# Side-chain changes in a minibinder against a DUF4177 domain

A site that mixes exposed hydrocarbon with charged groups poses a chemical problem: a binder must cover the nonpolar patches without cutting neighboring charges off from water or a partner. The target here was such a case, a DUF4177 domain-containing protein from Chloroflexota. All structures and binding effects described were predicted by computation, and none was measured in a laboratory.

Target sequence: MAEELTKWEYRVLTIGSIFGTKDENIQATLNEWGEEGWEATHVYTPEGSGKVTLVARRPMTDRARRLRSMPRSVIGD

Starting binder, 83 residues: HVRLRRAEFDPATLTLRLTYDRGGAPVEVVITILRANPERDRYDIRVVMRDANGREIVEEIPNVSLEDIREILEAIVRRLAAQ

Computed backbone of the complex, before any changes:
């Protein structure tokens, strides 16, 4: 049995300023992304930069989207 | 040593222009809202300020709250006072 490979969509954003980044703003960003289905995979900050780069991904489920579209369209809903 | 002299807001461009007096010389800070999500209190802003040598510094700061913007302004004022 062959399994279909999961395809990933990625998002990258650097937050903060030369004045720094608050933990609350990191959390707010991650929670907003989580509501859209994003999972954070990497976080980094160069020492002394005051900024944080967030990397996230989410699965692309093209097959499930196509199947839902087709059956609903055929049924007339 | 640093006092706010004038604040002007242009709602058409979402731009706040602040003029401070530092030892008799005017210093300008400009903040523009690039993106707003008021339901979540999240804003993307651009800050433009000048350093002591007259060089323009531009900083784009994503996903901050209104309280964060106030704190960023306070940090800018502290930086201006140290020049």
């Amino acid at each position: 049995m062959a399994e279909e490979l999961t395809k990933w969509e990625y998002r990258v954003l650097t937050i903060g300023s030369i004045f720094g980044t608050k933990d609350e703003n990191i959390q707010a960003t991650l929670n907003e992304w989580g509501e859209e289905g994003w999972e954070a995979t990497h976080v980094y900050t160069p020492e002394g930069s005051g900024k944080v780069t967030l990397v996230a991904r989410r699965p692309m489920t093209d097959r499930a989207r196509r199947l839902r579209s087709m059956p609903r369209s055929v049924i007339g809903d | 040593h640093v006092r706010l002299r004038r604040a002007e807001f242009d709602p058409a461009t979402l731009t706040l222009r602040l003029t401070y007096d530092r030892g008799g010389a005017p210093v300008e800070v400009v903040i523009t809202i690039l993106r707003a999500n008021p339901e979540r209190d999240r804003y993307d802003i651009r800050v433009v300020m000048r350093d002591a040598n007259g060089r323009e510094i531009v900083e784009e700061i994503p996903n901050v709250s209104l309280e964060d913007i106030r704190e960023i302004l306070e940090a800018i004022v502290r930086r201006l006072a140290a020049q």

On the target, a loop carrying Ile18, Phe19 and Lys22 joined a strand to a helix bearing Asn25, Thr29, Glu32 and Glu35. The binder met this surface with a loop, its fourth and fifth strands, and its helix. A script made each candidate from the best design so far, called the working design. Throughout, changed residues belong to the binder and their contact partners to the target.

## R40E + E59R + I76R

Arg40, in the loop, formed a salt bridge with Glu35; Glu59, on the fifth strand, formed one with Lys51; and helical Ile76 rested on Phe19. Predicted binding under these changes was impaired, and the starting design was retained. No reliable complex emerged. The charge reversals probably set like charges together, while arginine offered the phenyl ring a poor partner.

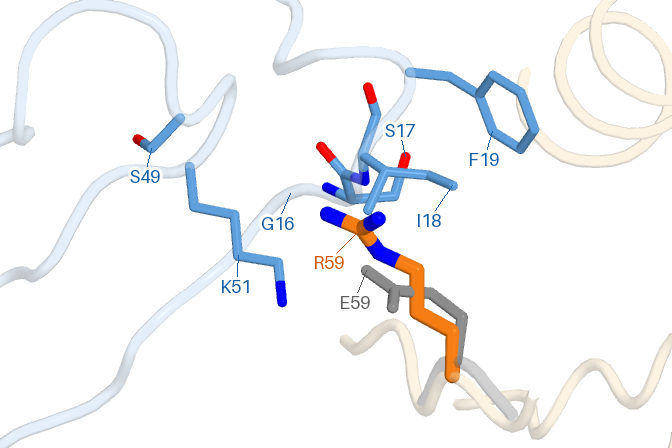
E59R overlaid on the earlier pose near target Ile18 and Lys51, with the old side chain gray, the new one orange and target residues blue. Here and below, any dashes link polar atoms that lie close in one sampled model; the text goes by what most predictions agree on, which may be fewer bonds.

## R40Q + E71I

Arg40 paired with Glu35, and helical Glu71 with Lys22. In the computational screen, this candidate was predicted to weaken binding and was discarded. Its position on the target was uncertain, but neither neutral replacement could have maintained a salt bridge.

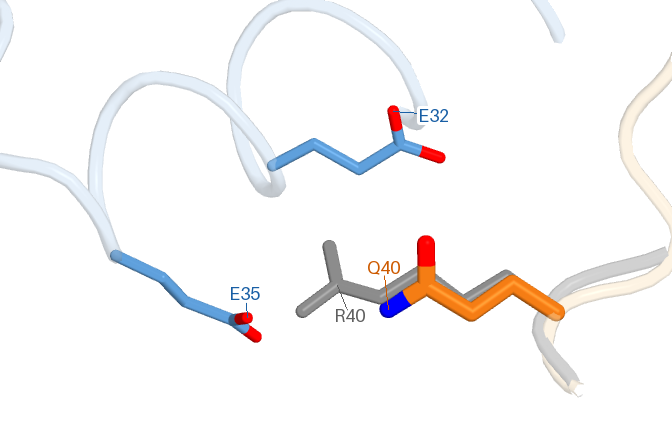
R40Q overlaid on the earlier pose, beside target Glu32 and Glu35.

## I76M + R79K

Ile76 lay against Phe19, while Arg79, farther along the helix, grazed Ile18 and Phe19. Introduced into the working design, these changes produced no net change in predicted binding and were not adopted. Both new side chains contacted Phe19, suggesting that their flexible carbon chains served about as well as the originals.

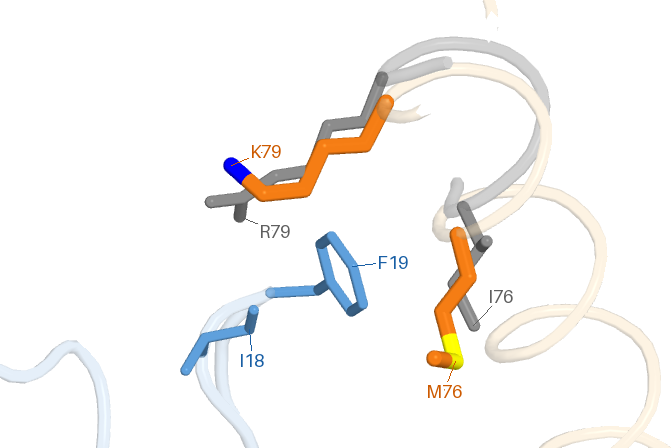
I76M and R79K beside target Ile18 and Phe19.

## R42S + E59D + R79E

Arg42, on the fourth strand, hydrogen-bonded to Asn25 and touched Ala28. Glu59 contacted Ile18 and Lys51, and Arg79 skirted Phe19. The variant's predicted affinity was lower than that of the working design, which stood. No dependable pose was found. Serine probably lacked arginine's reach, although the loss could not be assigned to one change.

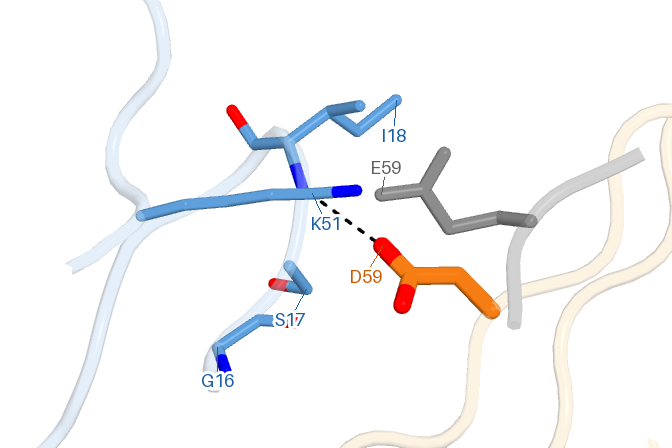
E59D near target Ser17, Ile18 and Lys51.

## R40Y + E59D + E71V

The original residues formed salt bridges with Glu35, Lys51 and Lys22, respectively. Against the target, this variant was predicted to perform worse than the working design and was dropped. Its placement was unresolved. Aspartate kept its charge, so the uncharged tyrosine and valine were plausible causes.

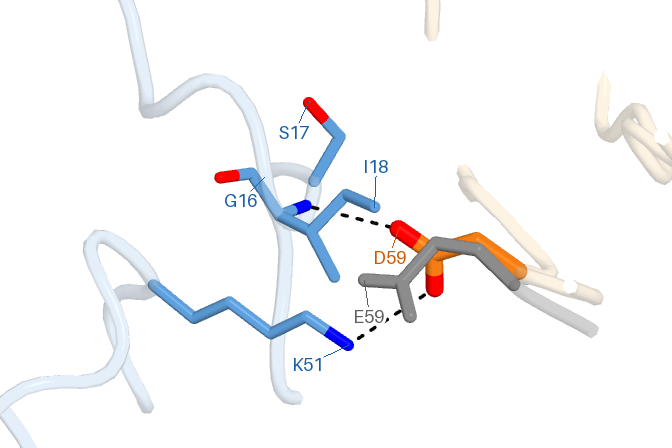
E59D with target Gly16, Ser17, Ile18 and Lys51.

## E60K + R79K

Glu60, on the fifth strand, brushed Gly16, and Arg79 lay at the edge of Ile18 and Phe19. After these changes, the binder was predicted to bind much as before, and the working design remained. The original contacts were marginal, which might explain the tolerance, but the new complex was too uncertain to interpret.

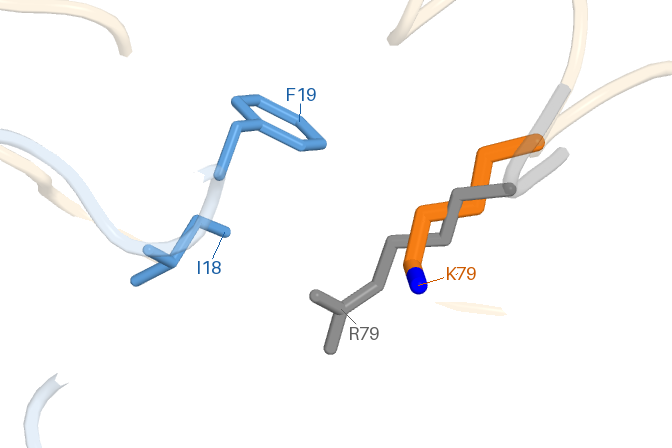
R79K near target Ile18 and Phe19.

## D68E + I72A

On the helix, Asp68 formed a salt bridge with Lys22 and a hydrogen bond with Asn25, while Ile72 leaned on Phe19. Modelled binding under this pair was impaired, so it was set aside. No trustworthy pose resulted. Alanine may have left the ring partly uncovered, and glutamate may have been too long for position 68.

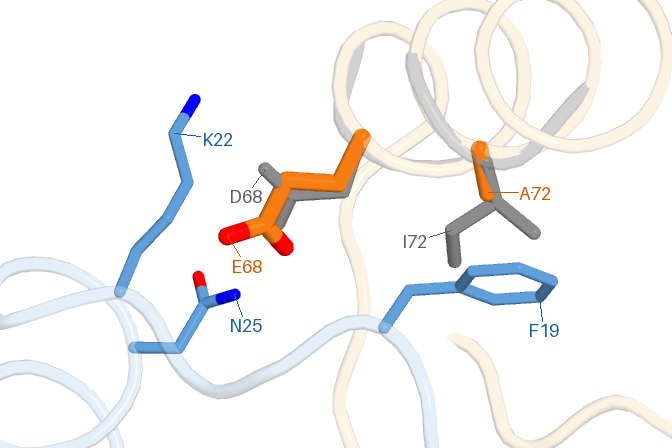
D68E and I72A overlaid on the earlier pose, with target Phe19, Lys22 and Asn25.

## R40L + R42G + D68Y

Arg40 engaged Glu35, Arg42 bonded to Asn25, and Asp68 reached both Lys22 and Asn25. The screen predicted that these changes would weaken binding, and they were not kept. The arrangement of the complex was unclear. Removing both arginines probably left the target's helix without its polar partners, and glycine may also have loosened the binder's strand.

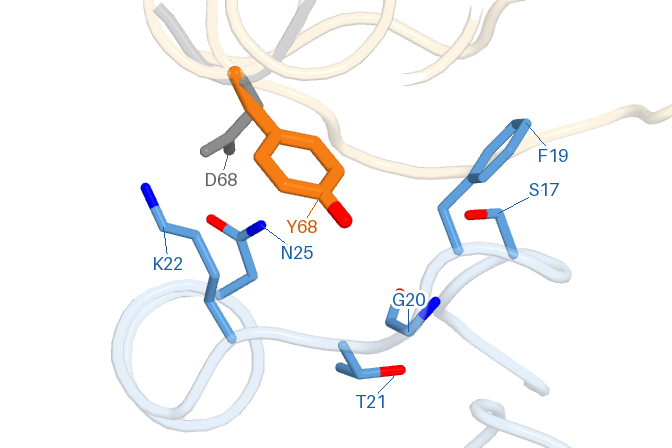
D68Y overlaid on the earlier pose, near target Phe19, Lys22 and Asn25.

## E59S + D68G + I76L

Glu59 and Asp68 paired with Lys51 and Lys22, and Ile76 touched Phe19. Introduced together, the changes produced a predicted loss in binding, leaving the working design in place. No secure pose was obtained. Serine could not balance Lys51, and glycine had no side chain to offer Asn25; either might have contributed.

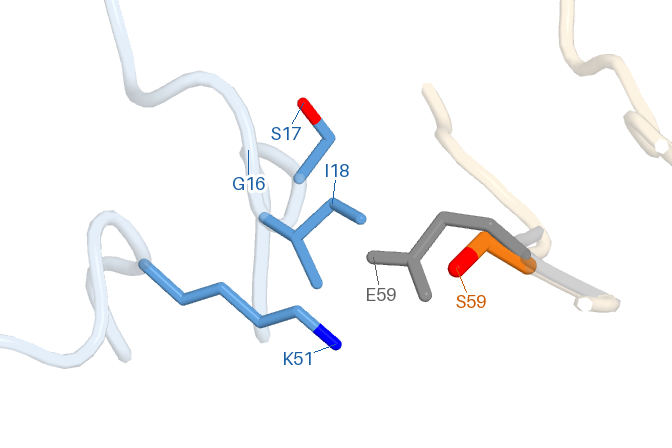
E59S overlaid on the earlier pose, near target Ile18 and Lys51.

## I61R + E71Q

Ile61, on the fifth strand, sat against Ser17, and Glu71 paired with Lys22. The computed affinity of this variant was lower, and it was rejected. Its contacts could not be established. Both changes made the binder more positive near a lysine-bearing loop, a possible source of the loss.

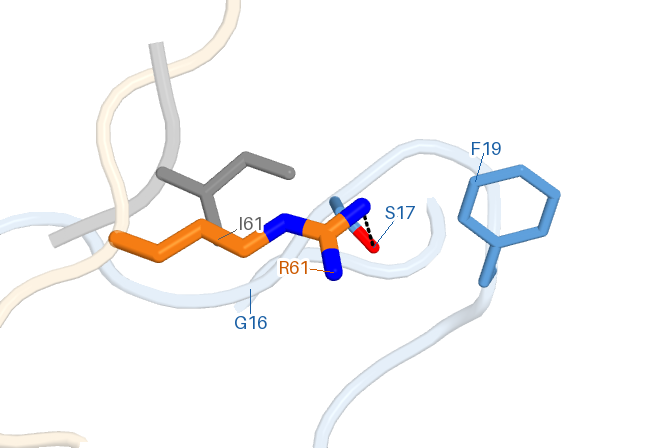
I61R near target Gly16, Ser17 and Phe19.

## R42K + P62N + R79N

Arg42 bonded to Asn25, Pro62 on the fifth strand covered Ile15, and Arg79 lightly met Phe19. Against the target, the variant performed worse in the predictions and was not carried forward. The pose was ambiguous. Polar asparagine probably suited Ile15 poorly, and lysine lacked arginine's broad hydrogen-bonding head.

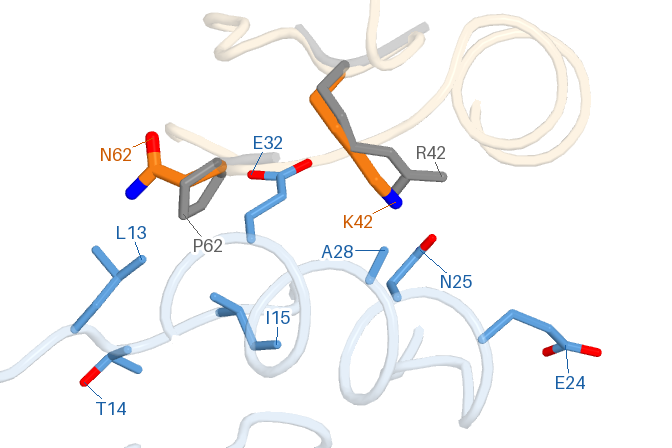
P62N and R42K overlaid on the earlier pose, with target Ile15, Asn25 and Ala28.

## V64T + D68T + A75E

Val64, on the fifth strand, grazed Asn25; Asp68 engaged Lys22 and Asn25; and helical Ala75 touched Phe19. After these changes, the binder was predicted to bind far more tightly, and it became the working design.

Thr68 kept the hydrogen bond to Asn25 and lay against Lys22 in place of the salt bridge, so a negative charge was evidently dispensable here. Threonine's hydroxyl and methyl groups may suit a spot between an amide and a lysine's carbon chain. Glu75 contacted Phe19, presumably through its methylene groups, and Thr64 still only brushed Asn25. Binder Arg42 also gained contact with Glu32. These modest shifts did not fully explain so large a gain, and no single change could be credited.

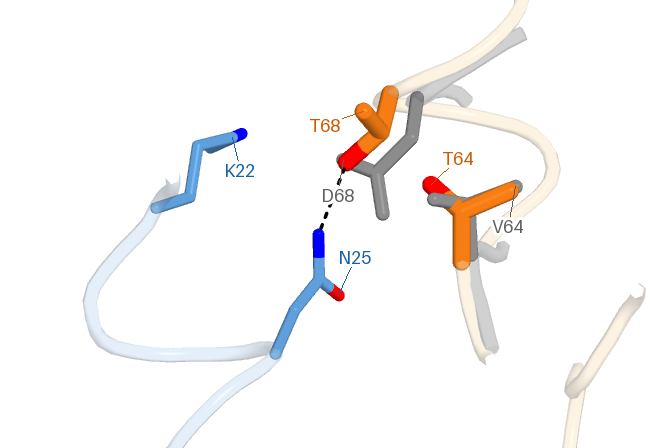
D68T and V64T beside target Lys22 and Asn25.

## R40K + I61F + N63L

Arg40 engaged Glu32 and Glu35, Ile61 rested on Ser17, and Asn63, on the fifth strand, hydrogen-bonded to Thr29 and Glu32. Predicted binding under these changes was severely impaired, and they were discarded. No convincing complex formed. Leucine could not reproduce the hydrogen bonds, and phenylalanine may have crowded the target's loop.

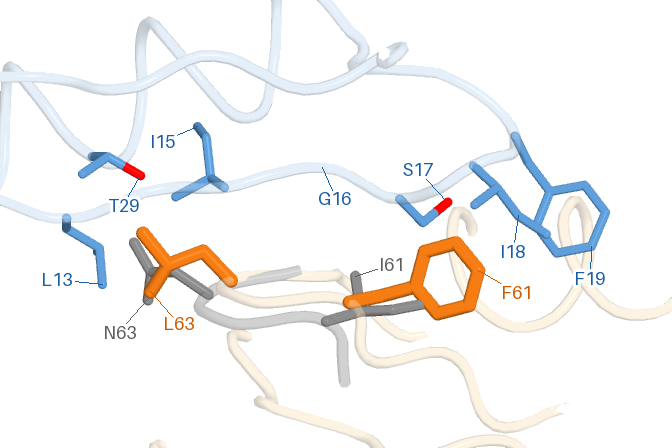
N63L and I61F overlaid on the earlier pose, with target Ser17, Phe19 and Thr29.

## M49I + N63E + L73H

Met49, on the fourth strand, grazed Phe19; Asn63 bonded to Thr29 and Glu32; and helical Leu73 made no consistent target contact. In the screen, this set was predicted to weaken binding greatly and was dropped. The pose was indeterminate. Glutamate would have placed a negative charge beside Glu32, and histidine may have disturbed the binder's own packing.

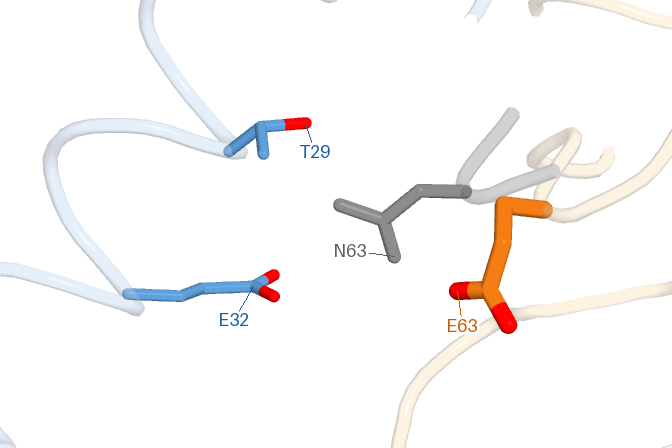
N63E near target Thr29 and Glu32.

## E59D + E74A

Glu59 touched Ile18, hydrogen-bonded to its backbone and paired with Lys51, whereas helical Glu74 had no lasting target contact. Introduced into the working design, the pair produced a predicted gain in binding and was carried forward.

Asp59 retained those interactions and added close contact and a hydrogen bond with Ser17. Ala74 stayed clear of the target. Elsewhere in the binder, the Glu60 backbone bonded to Lys51 and Ile72 reached Ser17, while Arg40 lost contact with Glu32. The shorter acid probably let the target's loop sit closer, though alanine may have helped by stabilizing the helix. The earlier losses with E59D may thus have reflected the accompanying changes or the different background.

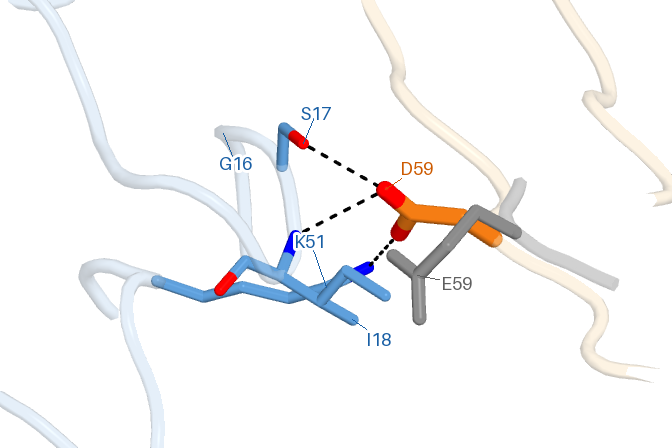
E59D beside target Ser17, Ile18 and Lys51.

## M49Y + P62V + I76V

Met49 lightly touched Ile18 and Phe19, Pro62 covered Leu13 and Ile15, and Ile76 met Phe19. The variant's predicted affinity was higher, making it the new working design. Tyr49 settled against Phe19, while both valines kept their predecessors' partners. Aromatic contact may have helped, as may valine's preference for a strand at position 62, but these effects were not separated.

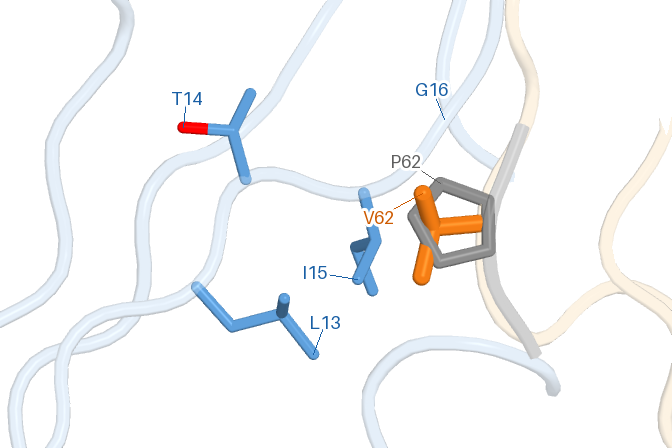
P62V beside target Leu13 and Ile15.

## I57V + D59E + V76I

Ile57, on the fifth strand, brushed Ile18; Asp59 engaged Ser17, Ile18 and Lys51; and Val76 touched Phe19. Against the target, this variant was predicted to perform far worse and was not adopted.

Glu59 kept the salt bridge but lost the hydrogen bond to Ser17, Val57 made no regular contact, and Ile76 still met Phe19. Binder Glu60, Ile61 and Ile72 lost their contacts with Lys51, Gly16 and Ser17, respectively, although Arg40 regained Glu32. This largely undid the contacts that had arrived with Asp59, supporting the inference that the acid's length mattered without isolating it.

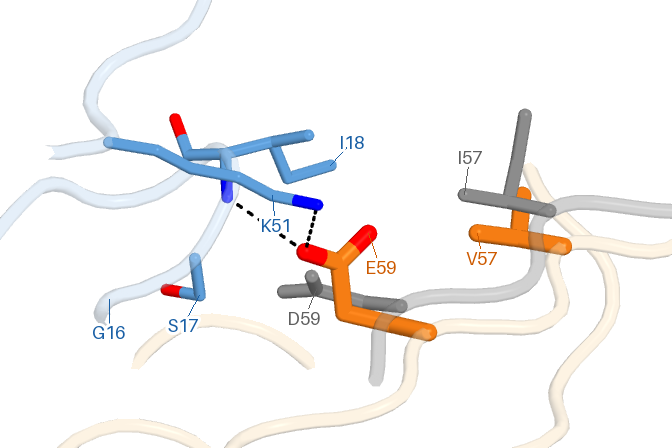
D59E and I57V near target Ser17, Ile18 and Lys51.

## R40T + R42I + T64V

Arg40 paired with Glu35, Arg42 contacted Asn25, Ala28 and Glu32, and Thr64 grazed Asn25. After these changes, the binder was expected to bind far more loosely, so the working design stood. No well-defined pose remained. Short, neutral side chains probably could not replace the arginines along the acidic helix.

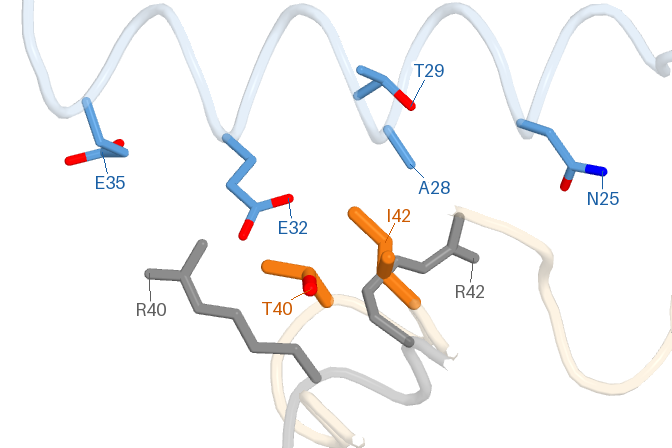
R42I and R40T near target Asn25, Glu32 and Glu35.

## The final design and what the target favored

The best design overall carried M49Y + E59D + P62V + V64T + D68T + E74A + A75E + I76V. It was predicted to bind far better than the starting design, with a confidently modelled interface.

Final binder: HVRLRRAEFDPATLTLRLTYDRGGAPVEVVITILRANPERDRYDIRVVYRDANGREIVDEIVNTSLETIREILAEVVRRLAAQ

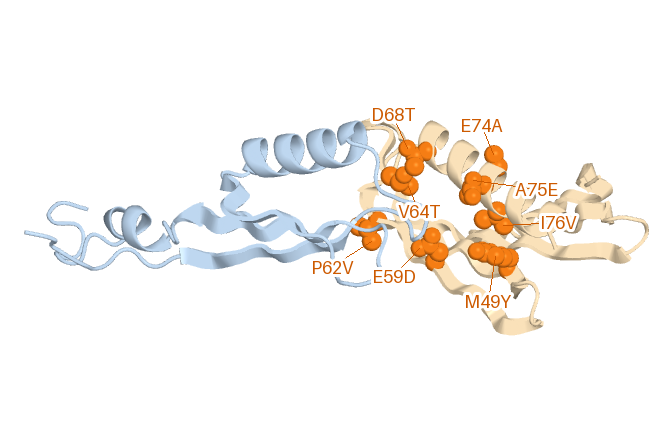
The final complex, with the target pale blue, the binder pale orange and side chains differing from the start as orange spheres.

The predictions favored surrounding target Phe19 with aromatic or aliphatic carbon, supplied by binder Tyr49, Ile72 and Val76 and the stems of Glu75 and Arg79. Binder Ile61 lay against target Gly16 and Ser17, and nonpolar Val62 covered target Leu13 and Ile15.

Among polar positions, they favored a short acid at binder position 59 for target Ser17, the Ile18 backbone and Lys51, and a small hydrogen-bonding residue at 68 for target Asn25. Binder Glu71 balanced target Lys22. Along the target's helix, binder Arg40 paired with Glu35, Arg42 bonded to Asn25, and Asn63 bonded to Thr29 and Glu32.

Every candidate that replaced binder Arg40, Arg42, Ile61, Asn63, Glu71 or Ile72 fared worse, although always with other changes present. With that caveat, the predictions favored preserving these residues and avoiding like charges across the interface, lost hydrogen-bonding groups along the target's helix, and reduced cover over target Phe19.